# A Minibinder on a Lytic Transglycosylase Domain

The target is a lytic transglycosylase domain-containing protein from Pseudomonadota, and the chain modelled here may be one domain of it. Enzymes of this family cleave the glycan strands of bacterial peptidoglycan.

Target sequence: MIGLDMMMACAPNVAPATIEKVIQVESGGNPLALNVNVKWVIERDEKGNPIMVTAADGQTKPKRRKVVFKSPIAIKTAQDAVTVAYMAIDAGHSVDMGYMQVNSTNLKSLGYTVEDMFDTCKNLAAGARVLTAFYSNALPKYPNEQAALRAALSAYNTGDFNKGFLNGYLARYGVGQQVAVSVPALALLQS

The binder is a minibinder of 65 residues, and the interface is formed by its helices 2 and 3.

Starting binder sequence: MEFIRELLELAVDSDDPDEYVARLVAGLRELGVSSRRIARIGQRFIRAIRREKARRRRRRRRRRR

Modelled complex:
Amino acid sequence: MIGLDMMMACAPNVAPATIEKVIQVESGGNPLALNVNVKWVIERDEKGNPIMVTAADGQTKPKRRKVVFKSPIAIKTAQDAVTVAYMAIDAGHSVDMGYMQVNSTNLKSLGYTVEDMFDTCKNLAAGARVLTAFYSNALPKYPNEQAALRAALSAYNTGDFNKGFLNGYLARYGVGQQVAVSVPALALLQS
Amino acid sequence: MEFIRELLELAVDSDDPDEYVARLVAGLRELGVSSRRIARIGQRFIRAIRREKARRRRRRRRRRR
Repeated sequence: MIGLDMMMACAPNVAPATIEKVIQVESGGNPLALNVNVKWVIERDEKGNPIMVTAADGQTKPKRRKVVFKSPIAIKTAQDAVTVAYMAIDAGHSVDMGYMQVNSTNLKSLGYTVEDMFDTCKNLAAGARVLTAFYSNALPKYPNEQAALRAALSAYNTGDFNKGFLNGYLARYGVGQQVAVSVPALALLQS
Repeated sequence: MEFIRELLELAVDSDDPDEYVARLVAGLRELGVSSRRIARIGQRFIRAIRREKARRRRRRRRRRR
């Protein structure tokens, strides 16, 4: 269980109550959580050309196959989680890692490693930076902070301010509940 | 390394090759190999298992002509 002191130290720009809810929704409080996202590959003939099919709309489109990664080992330690994450990434998948389920494609821009995502403080810092970036982008487009926060949570899951409401992600935060994303009192005092 | 080849032969004959992947990972970790390198070696090991199982299935299905 992550304490208030850790959340304030590692994610000072996001209210601890919001961090706690994201952790519960994303990982259920499991610091070793690892989700390997599916990938889609184009099926090809012997010459390497895409196999084409007629879609329901009548258009010819490449035939695609869903590829699911199966972990070859159980994850019991942070070292196991890192090993499986690298295996999945090397196989062409993105992964969501740790408490806040930070996606591997964000790591380069955030300046973190796969290993860092299974360090509690670094995972919280990374996830908070992603959420805060979406929140900042949502603020001018929405009528209030709670609407912007809900949009940011939608984008945290989907990259889109709206799709998280459609796929059930936002329902996991409780429809009609206020979710606080605010600068802590200490941060306000320093400005 | 000889133990990797031995594990591969066992894994190819097994209905549960994941056990041998787990043994490979544990052995490399004990030798101090980094998690990134273990992941690369492990993926090559998994691909080699799949390749050899496929080759053996093809040989069993072929008929003399």

The site combines a helical surface on the target (Q79, D80, V82, T83, Y86, M87, D90, A91) with neighbouring loop residues (F69, P72, I73). Much of it is nonpolar, but D80 and D90 add negative charge, and Q79 and T83 offer polar groups. In the starting model, binder residues D18, V21 and I46 contact target P72, and V25 contacts I73. R29 forms a salt bridge with D80 and hydrogen bonds with Q79 and T83. Along helix 3, S35 meets V82, R36 meets Y86, A39 sits against Y86 and M87, and Q43 contacts M87.

Every structure and every binding outcome below is computed; nothing has been measured. Each step is compared with the parent sequence, meaning the best design reached so far.

## The first half of helix 3

The first step makes two replacements at adjacent positions, I38Q and A39L. The predicted binding verdict for the pair is much worsened, and the parent sequence stands. In the parent, I38 makes only slight contact with target T83 and M87, while A39 sits directly against Y86 and M87. With both replacements in place, the model no longer gives a reliable placement for either side chain. One change adds polarity and the other adds bulk, so either could be responsible, and this step cannot separate them.

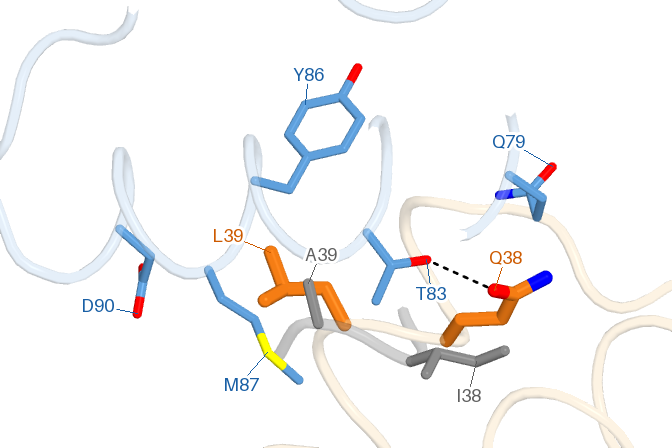
Close-up of I38Q and A39L, with the old side chains in gray, the new ones in orange and target residues Q79, T83, Y86, M87 and D90 in blue. Throughout, dashed lines are the polar contacts of just the one model drawn; the text counts only contacts that most of the models share.

The next step pairs S35T with R36I, one helical turn earlier. Adding the two to the binder should make binding weaker, so neither is kept. The contacts alone would not suggest this: T35 still touches target V82 and also reaches T83, and I36 still rests on Y86 as R36 did. What disappears is the positive charge of R36, which may matter on a surface that carries acidic residues.

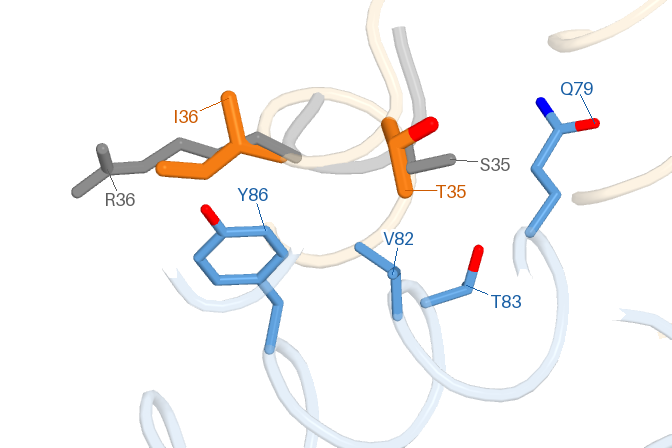
Close-up of S35T and R36I, with target residues Q79, V82, T83 and Y86.

A39S is a single replacement at the position that faces target Y86 and M87. Think of it as a large predicted downgrade to binding; the parent sequence keeps its alanine. A39 lies against both target residues, whereas S39 has no dependable position in the model. Serine is nearly as small as alanine, so size is an unlikely cause. The likelier one is its polar hydroxyl, placed against a largely nonpolar patch.

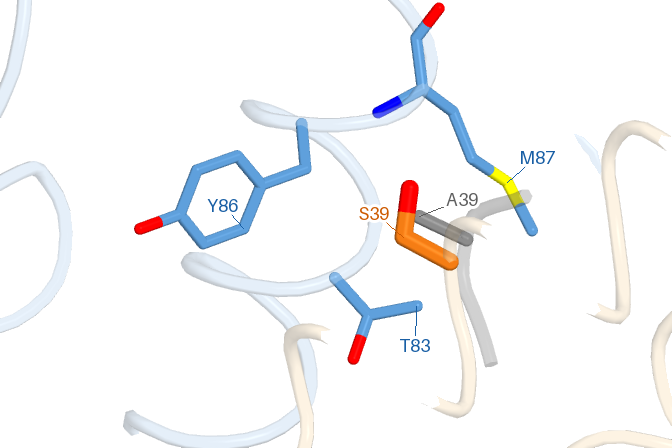
Close-up of A39S, with target residues T83, Y86 and M87.

Consider next R37E, which reverses a charge on helix 3. It is predicted to help binding, and E37 enters the parent sequence. Neither R37 nor E37 holds a steady contact with the target, so any benefit must be indirect. The one recorded gain is next door, where binder R36 now forms a salt bridge with target D90. Removing a neighbouring positive charge may leave R36 freer to make that pairing, though the contacts only partly account for the result.

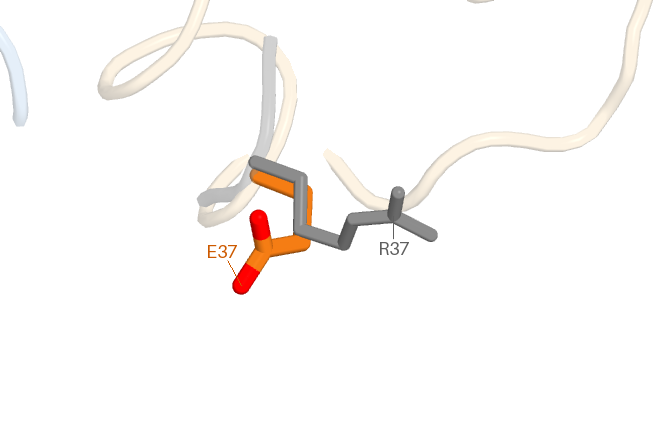
Close-up of R37E, where no target residue lies close enough to be drawn.

## Helix 3 facing M87 and D90

Q43I exchanges a polar side chain for a nonpolar one further along helix 3. In the modelled complex, the variant binds more favorably than the parent sequence, and I43 is carried forward. Q43 contacts target M87 and its side chain hydrogen-bonds to that residue's backbone. I43 gives up the hydrogen bond but keeps the contact with M87. The inference is that a purely nonpolar side chain suits this methionine better than one that must also satisfy a polar group.

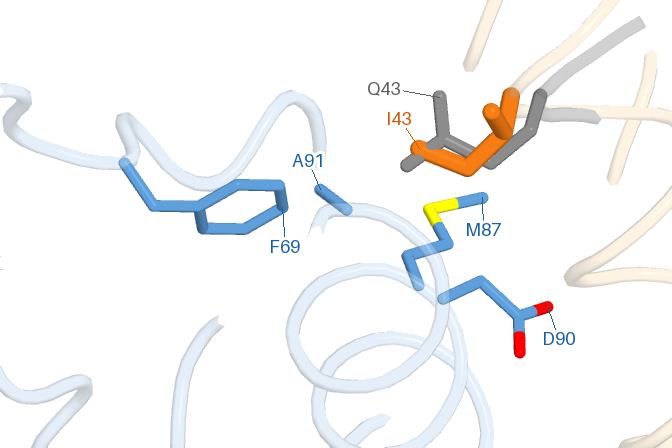
Close-up of Q43I, with target residues F69, M87, D90 and A91.

R40P places a proline within helix 3. The predicted verdict is much worsened binding, and R40 is retained. The local contacts hardly change: residue 40 makes only marginal contact with target D90 before and after, and S35 even gains contact with T83. The cause therefore probably lies in the binder itself, since proline fits poorly in the middle of a helix.

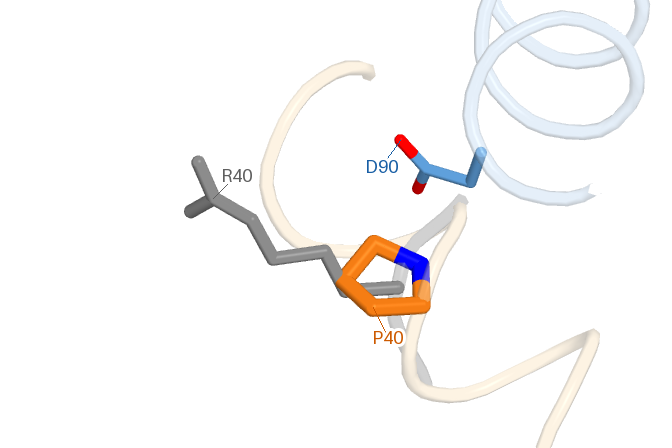
Close-up of R40P, with target residue D90.

G42A adds a single methyl group beside target M87. Adding it to the binder should make binding no different, and the parent sequence keeps G42. Glycine makes only slight contact with M87, while A42 settles against it properly. The extra nonpolar contact is real in the model, but apparently too small to shift the prediction.

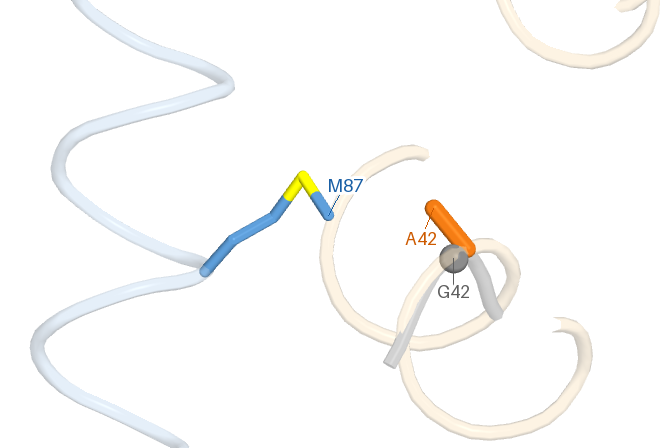
Close-up of G42A, with target residue M87.

## Helix 3 from S35 to G42

S35T returns here without a partner. Think of it as a neutral edit for predicted binding; S35 stays. T35 keeps the contact with target V82, adds one with T83 and hydrogen-bonds to Q79. Elsewhere, I43 shifts from M87 to A91, and R47 forms a hydrogen bond to the backbone of D90. These gains bring no predicted advantage, and the contacts do not say why. The result does suggest that, in the earlier pair, R36I did more of the harm than S35T, although the parent sequence has changed since then.

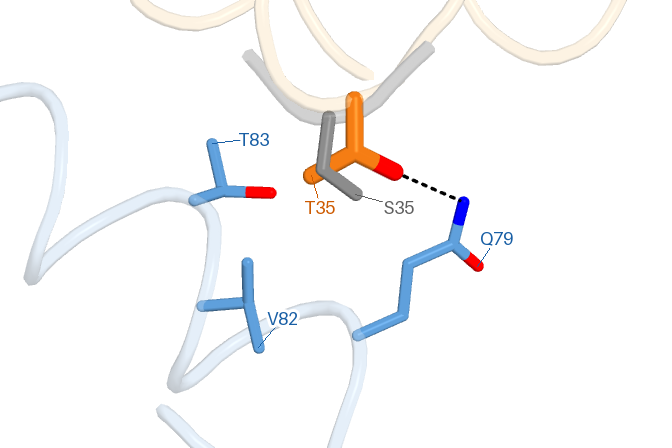
Close-up of S35T, with target residues Q79, V82 and T83.

A39G and G42A come together, moving a methyl group from one position to another on the same helix. The pair is predicted to hurt binding, and neither replacement is adopted. G39 keeps only faint contact with target T83, Y86 and M87, while A42 gains contact with M87. Because G42A alone was neutral in this same parent sequence, the loss most likely comes from A39G, which removes the nonpolar methyl that rested on Y86 and M87.

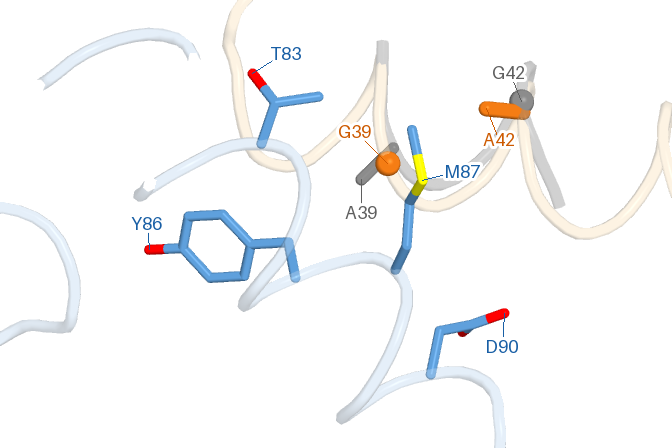
Close-up of A39G and G42A, with target residues T83, Y86, M87 and D90.

A39P tests another small, nonpolar side chain at the same position. In the modelled complex, the variant binds less favorably than the parent sequence, so A39 remains. P39 itself touches more of the target than alanine does, reaching T83 as well as Y86 and M87. Other contacts are lost, however: V25 comes away from I73 and S35 from V82. As with R40P, a proline inside the helix may disturb how the binder sits.

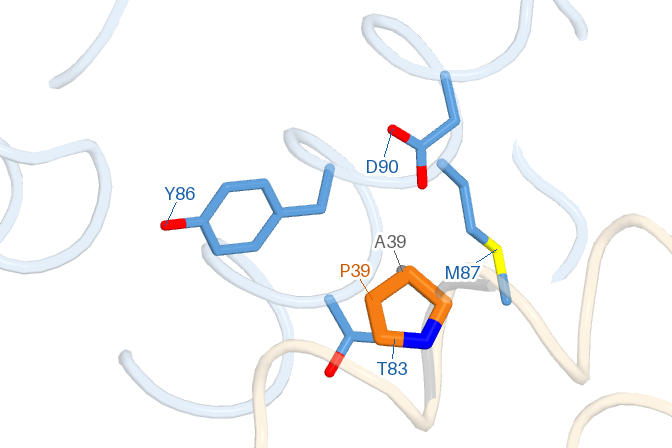
Close-up of A39P, with target residues T83, Y86, M87 and D90.

R36L replaces the arginine over target Y86 with a nonpolar residue. The predicted verdict is worsened binding, and R36 is kept. Leucine rests on Y86 just as arginine does, so loss of that contact is not the explanation. As with R36I, the shared change is the loss of positive charge, and D90 lies near enough to have paired with R36 in an earlier model.

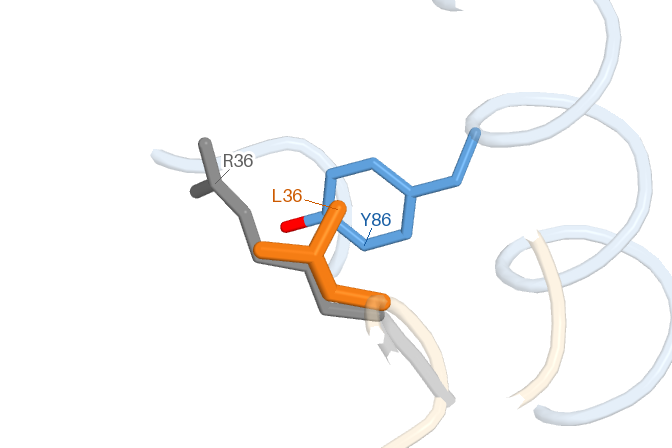
Close-up of R36L, with target residue Y86.

## The far end of helix 3, and R29 on helix 2

I43Q and R47E are made together, the first restoring the original glutamine. Adding both should make binding weaker, and the parent sequence is unchanged. I43 sits against target M87, whereas Q43 only grazes M87 and A91. R47 makes slight contact with D90 and A91, and E47 has no steady contact. The loss agrees with the earlier gain from Q43I, but the negative charge of E47 near D90 may also contribute.

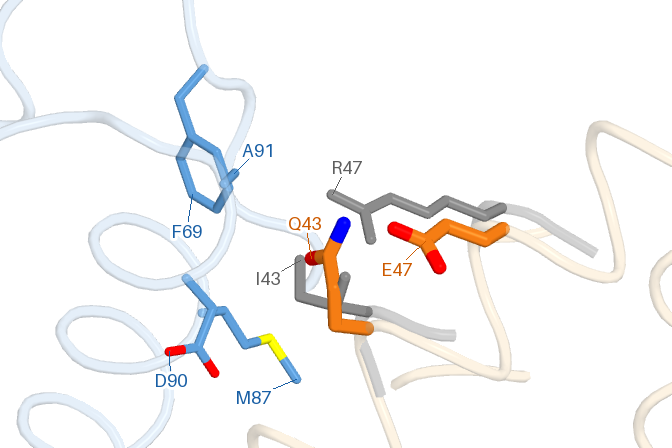
Close-up of I43Q and R47E, with target residues F69, M87, D90 and A91.

R29N and R47K alter two basic positions at once. Think of the pair as a large predicted downgrade to binding; both arginines stay. In the parent, R29 contacts target Q79, forms a salt bridge with D80 and hydrogen-bonds to T83. N29 retains only a hydrogen bond to Q79, being shorter and uncharged. K47 loses the slight contacts of R47, and I38 gains one with T83. The lost salt bridge is the most visible change, but R47K was not tested separately.

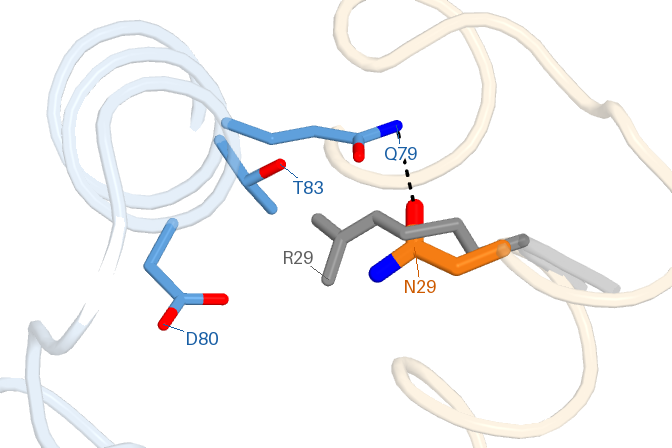
Close-up of R29N, with target residues Q79, D80 and T83.

## Helix 2 and the P72–I73 loop

A22R and G42Y are introduced together, one on each helix. They are predicted to help binding, and both join the parent sequence. A22 makes only slight contact with target I73; R22 lies against I73, and its side chain hydrogen-bonds to the backbone of P72. G42 barely reaches M87, while Y42 covers both P72 and M87. S35 also gains contact with T83. I43 moves from M87 to D90 and A91, and I46 leaves P72. Larger side chains plausibly cover more of the loop, but the two contributions cannot be divided.

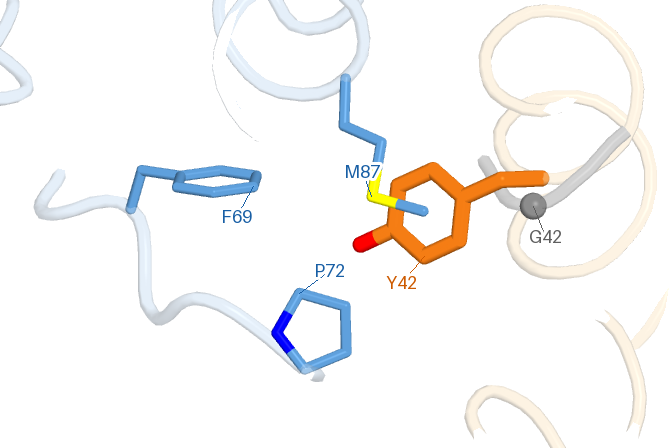
Close-up of G42Y, with target residues F69, P72 and M87.

R22K keeps the positive charge at the new helix 2 position. In the modelled complex, the variant binds as favorably as the parent sequence, and R22 is retained. K22 loses the hydrogen bond to the backbone of target P72 and makes only light contact with P72 and I73. That hydrogen bond therefore seems to add little by itself.

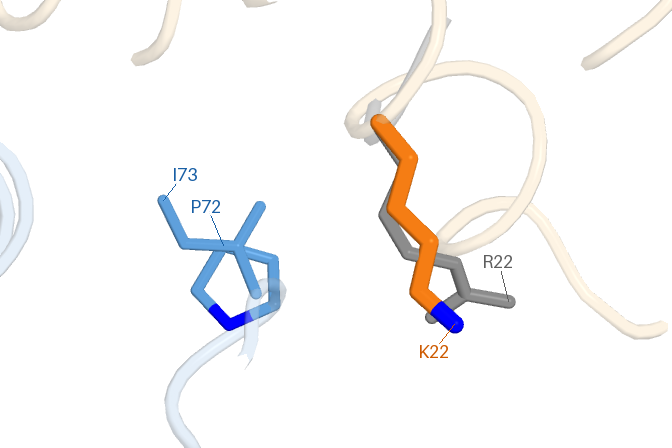
Close-up of R22K, with target residues P72 and I73.

V21L lengthens a nonpolar side chain facing target P72. The predicted verdict is worsened binding, and V21 stays. L21 touches P72 less than valine does. D18 also loses P72, and R22 loses both its hydrogen bond to P72 and its contact with I73; I38 gains T83. The extra bulk may push this part of helix 2 off the loop.

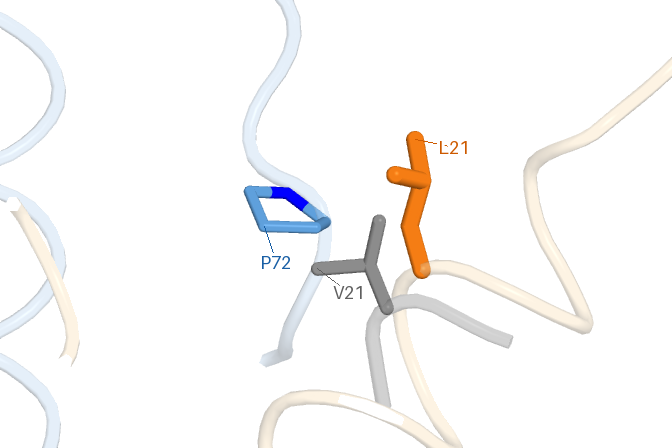
Close-up of V21L, with target residue P72.

## The complete interface

The best design carries four replacements, A22R, R37E, G42Y and Q43I, and is predicted to bind far better than the starting sequence.

Final binder sequence: MEFIRELLELAVDSDDPDEYVRRLVAGLRELGVSSREIARIYIRFIRAIRREKARRRRRRRRRRR

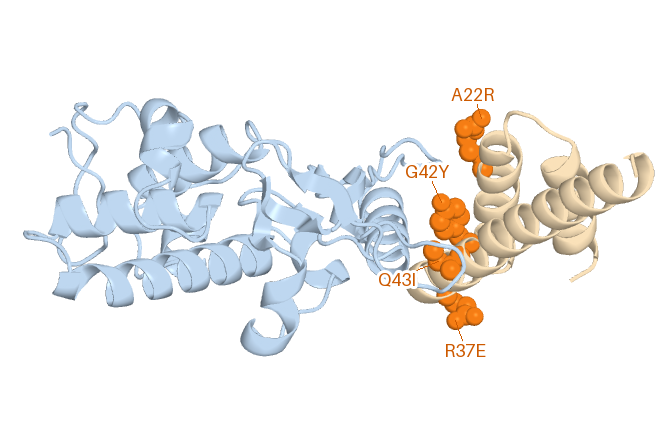
The whole final complex, with the target in pale blue, the binder in pale orange and the side chains that differ from the start as orange spheres.

## What this target wants from a binder

The predictions favor a binder that grips the site from two sides. On helix 2, V21, R22 and V25 cover target P72 and I73, and R29 reaches Q79, D80 and T83. Position 21 favors valine over the longer leucine, and position 22 accepts either arginine or lysine. R29 appears worth keeping for its pairing with D80, though its loss was modelled only alongside R47K.

On helix 3, position 39 calls for alanine against Y86 and M87. Serine and proline are predicted to be worse, glycine probably so, and leucine was tried only beside I38Q. Position 36 favors arginine, since isoleucine and leucine keep the contact with Y86 but lose the charge. Position 43 favors isoleucine over glutamine. Position 35 tolerates serine or threonine. At 42, alanine gains nothing over glycine, while tyrosine looks promising but arrived together with A22R. E37 helps without touching the target.

The main things to avoid are proline within helix 3, polar or bulkier side chains at position 39, and the loss of positive charge opposite D80 and D90. New contacts alone are a poor guide: several replacements gained them with no predicted benefit.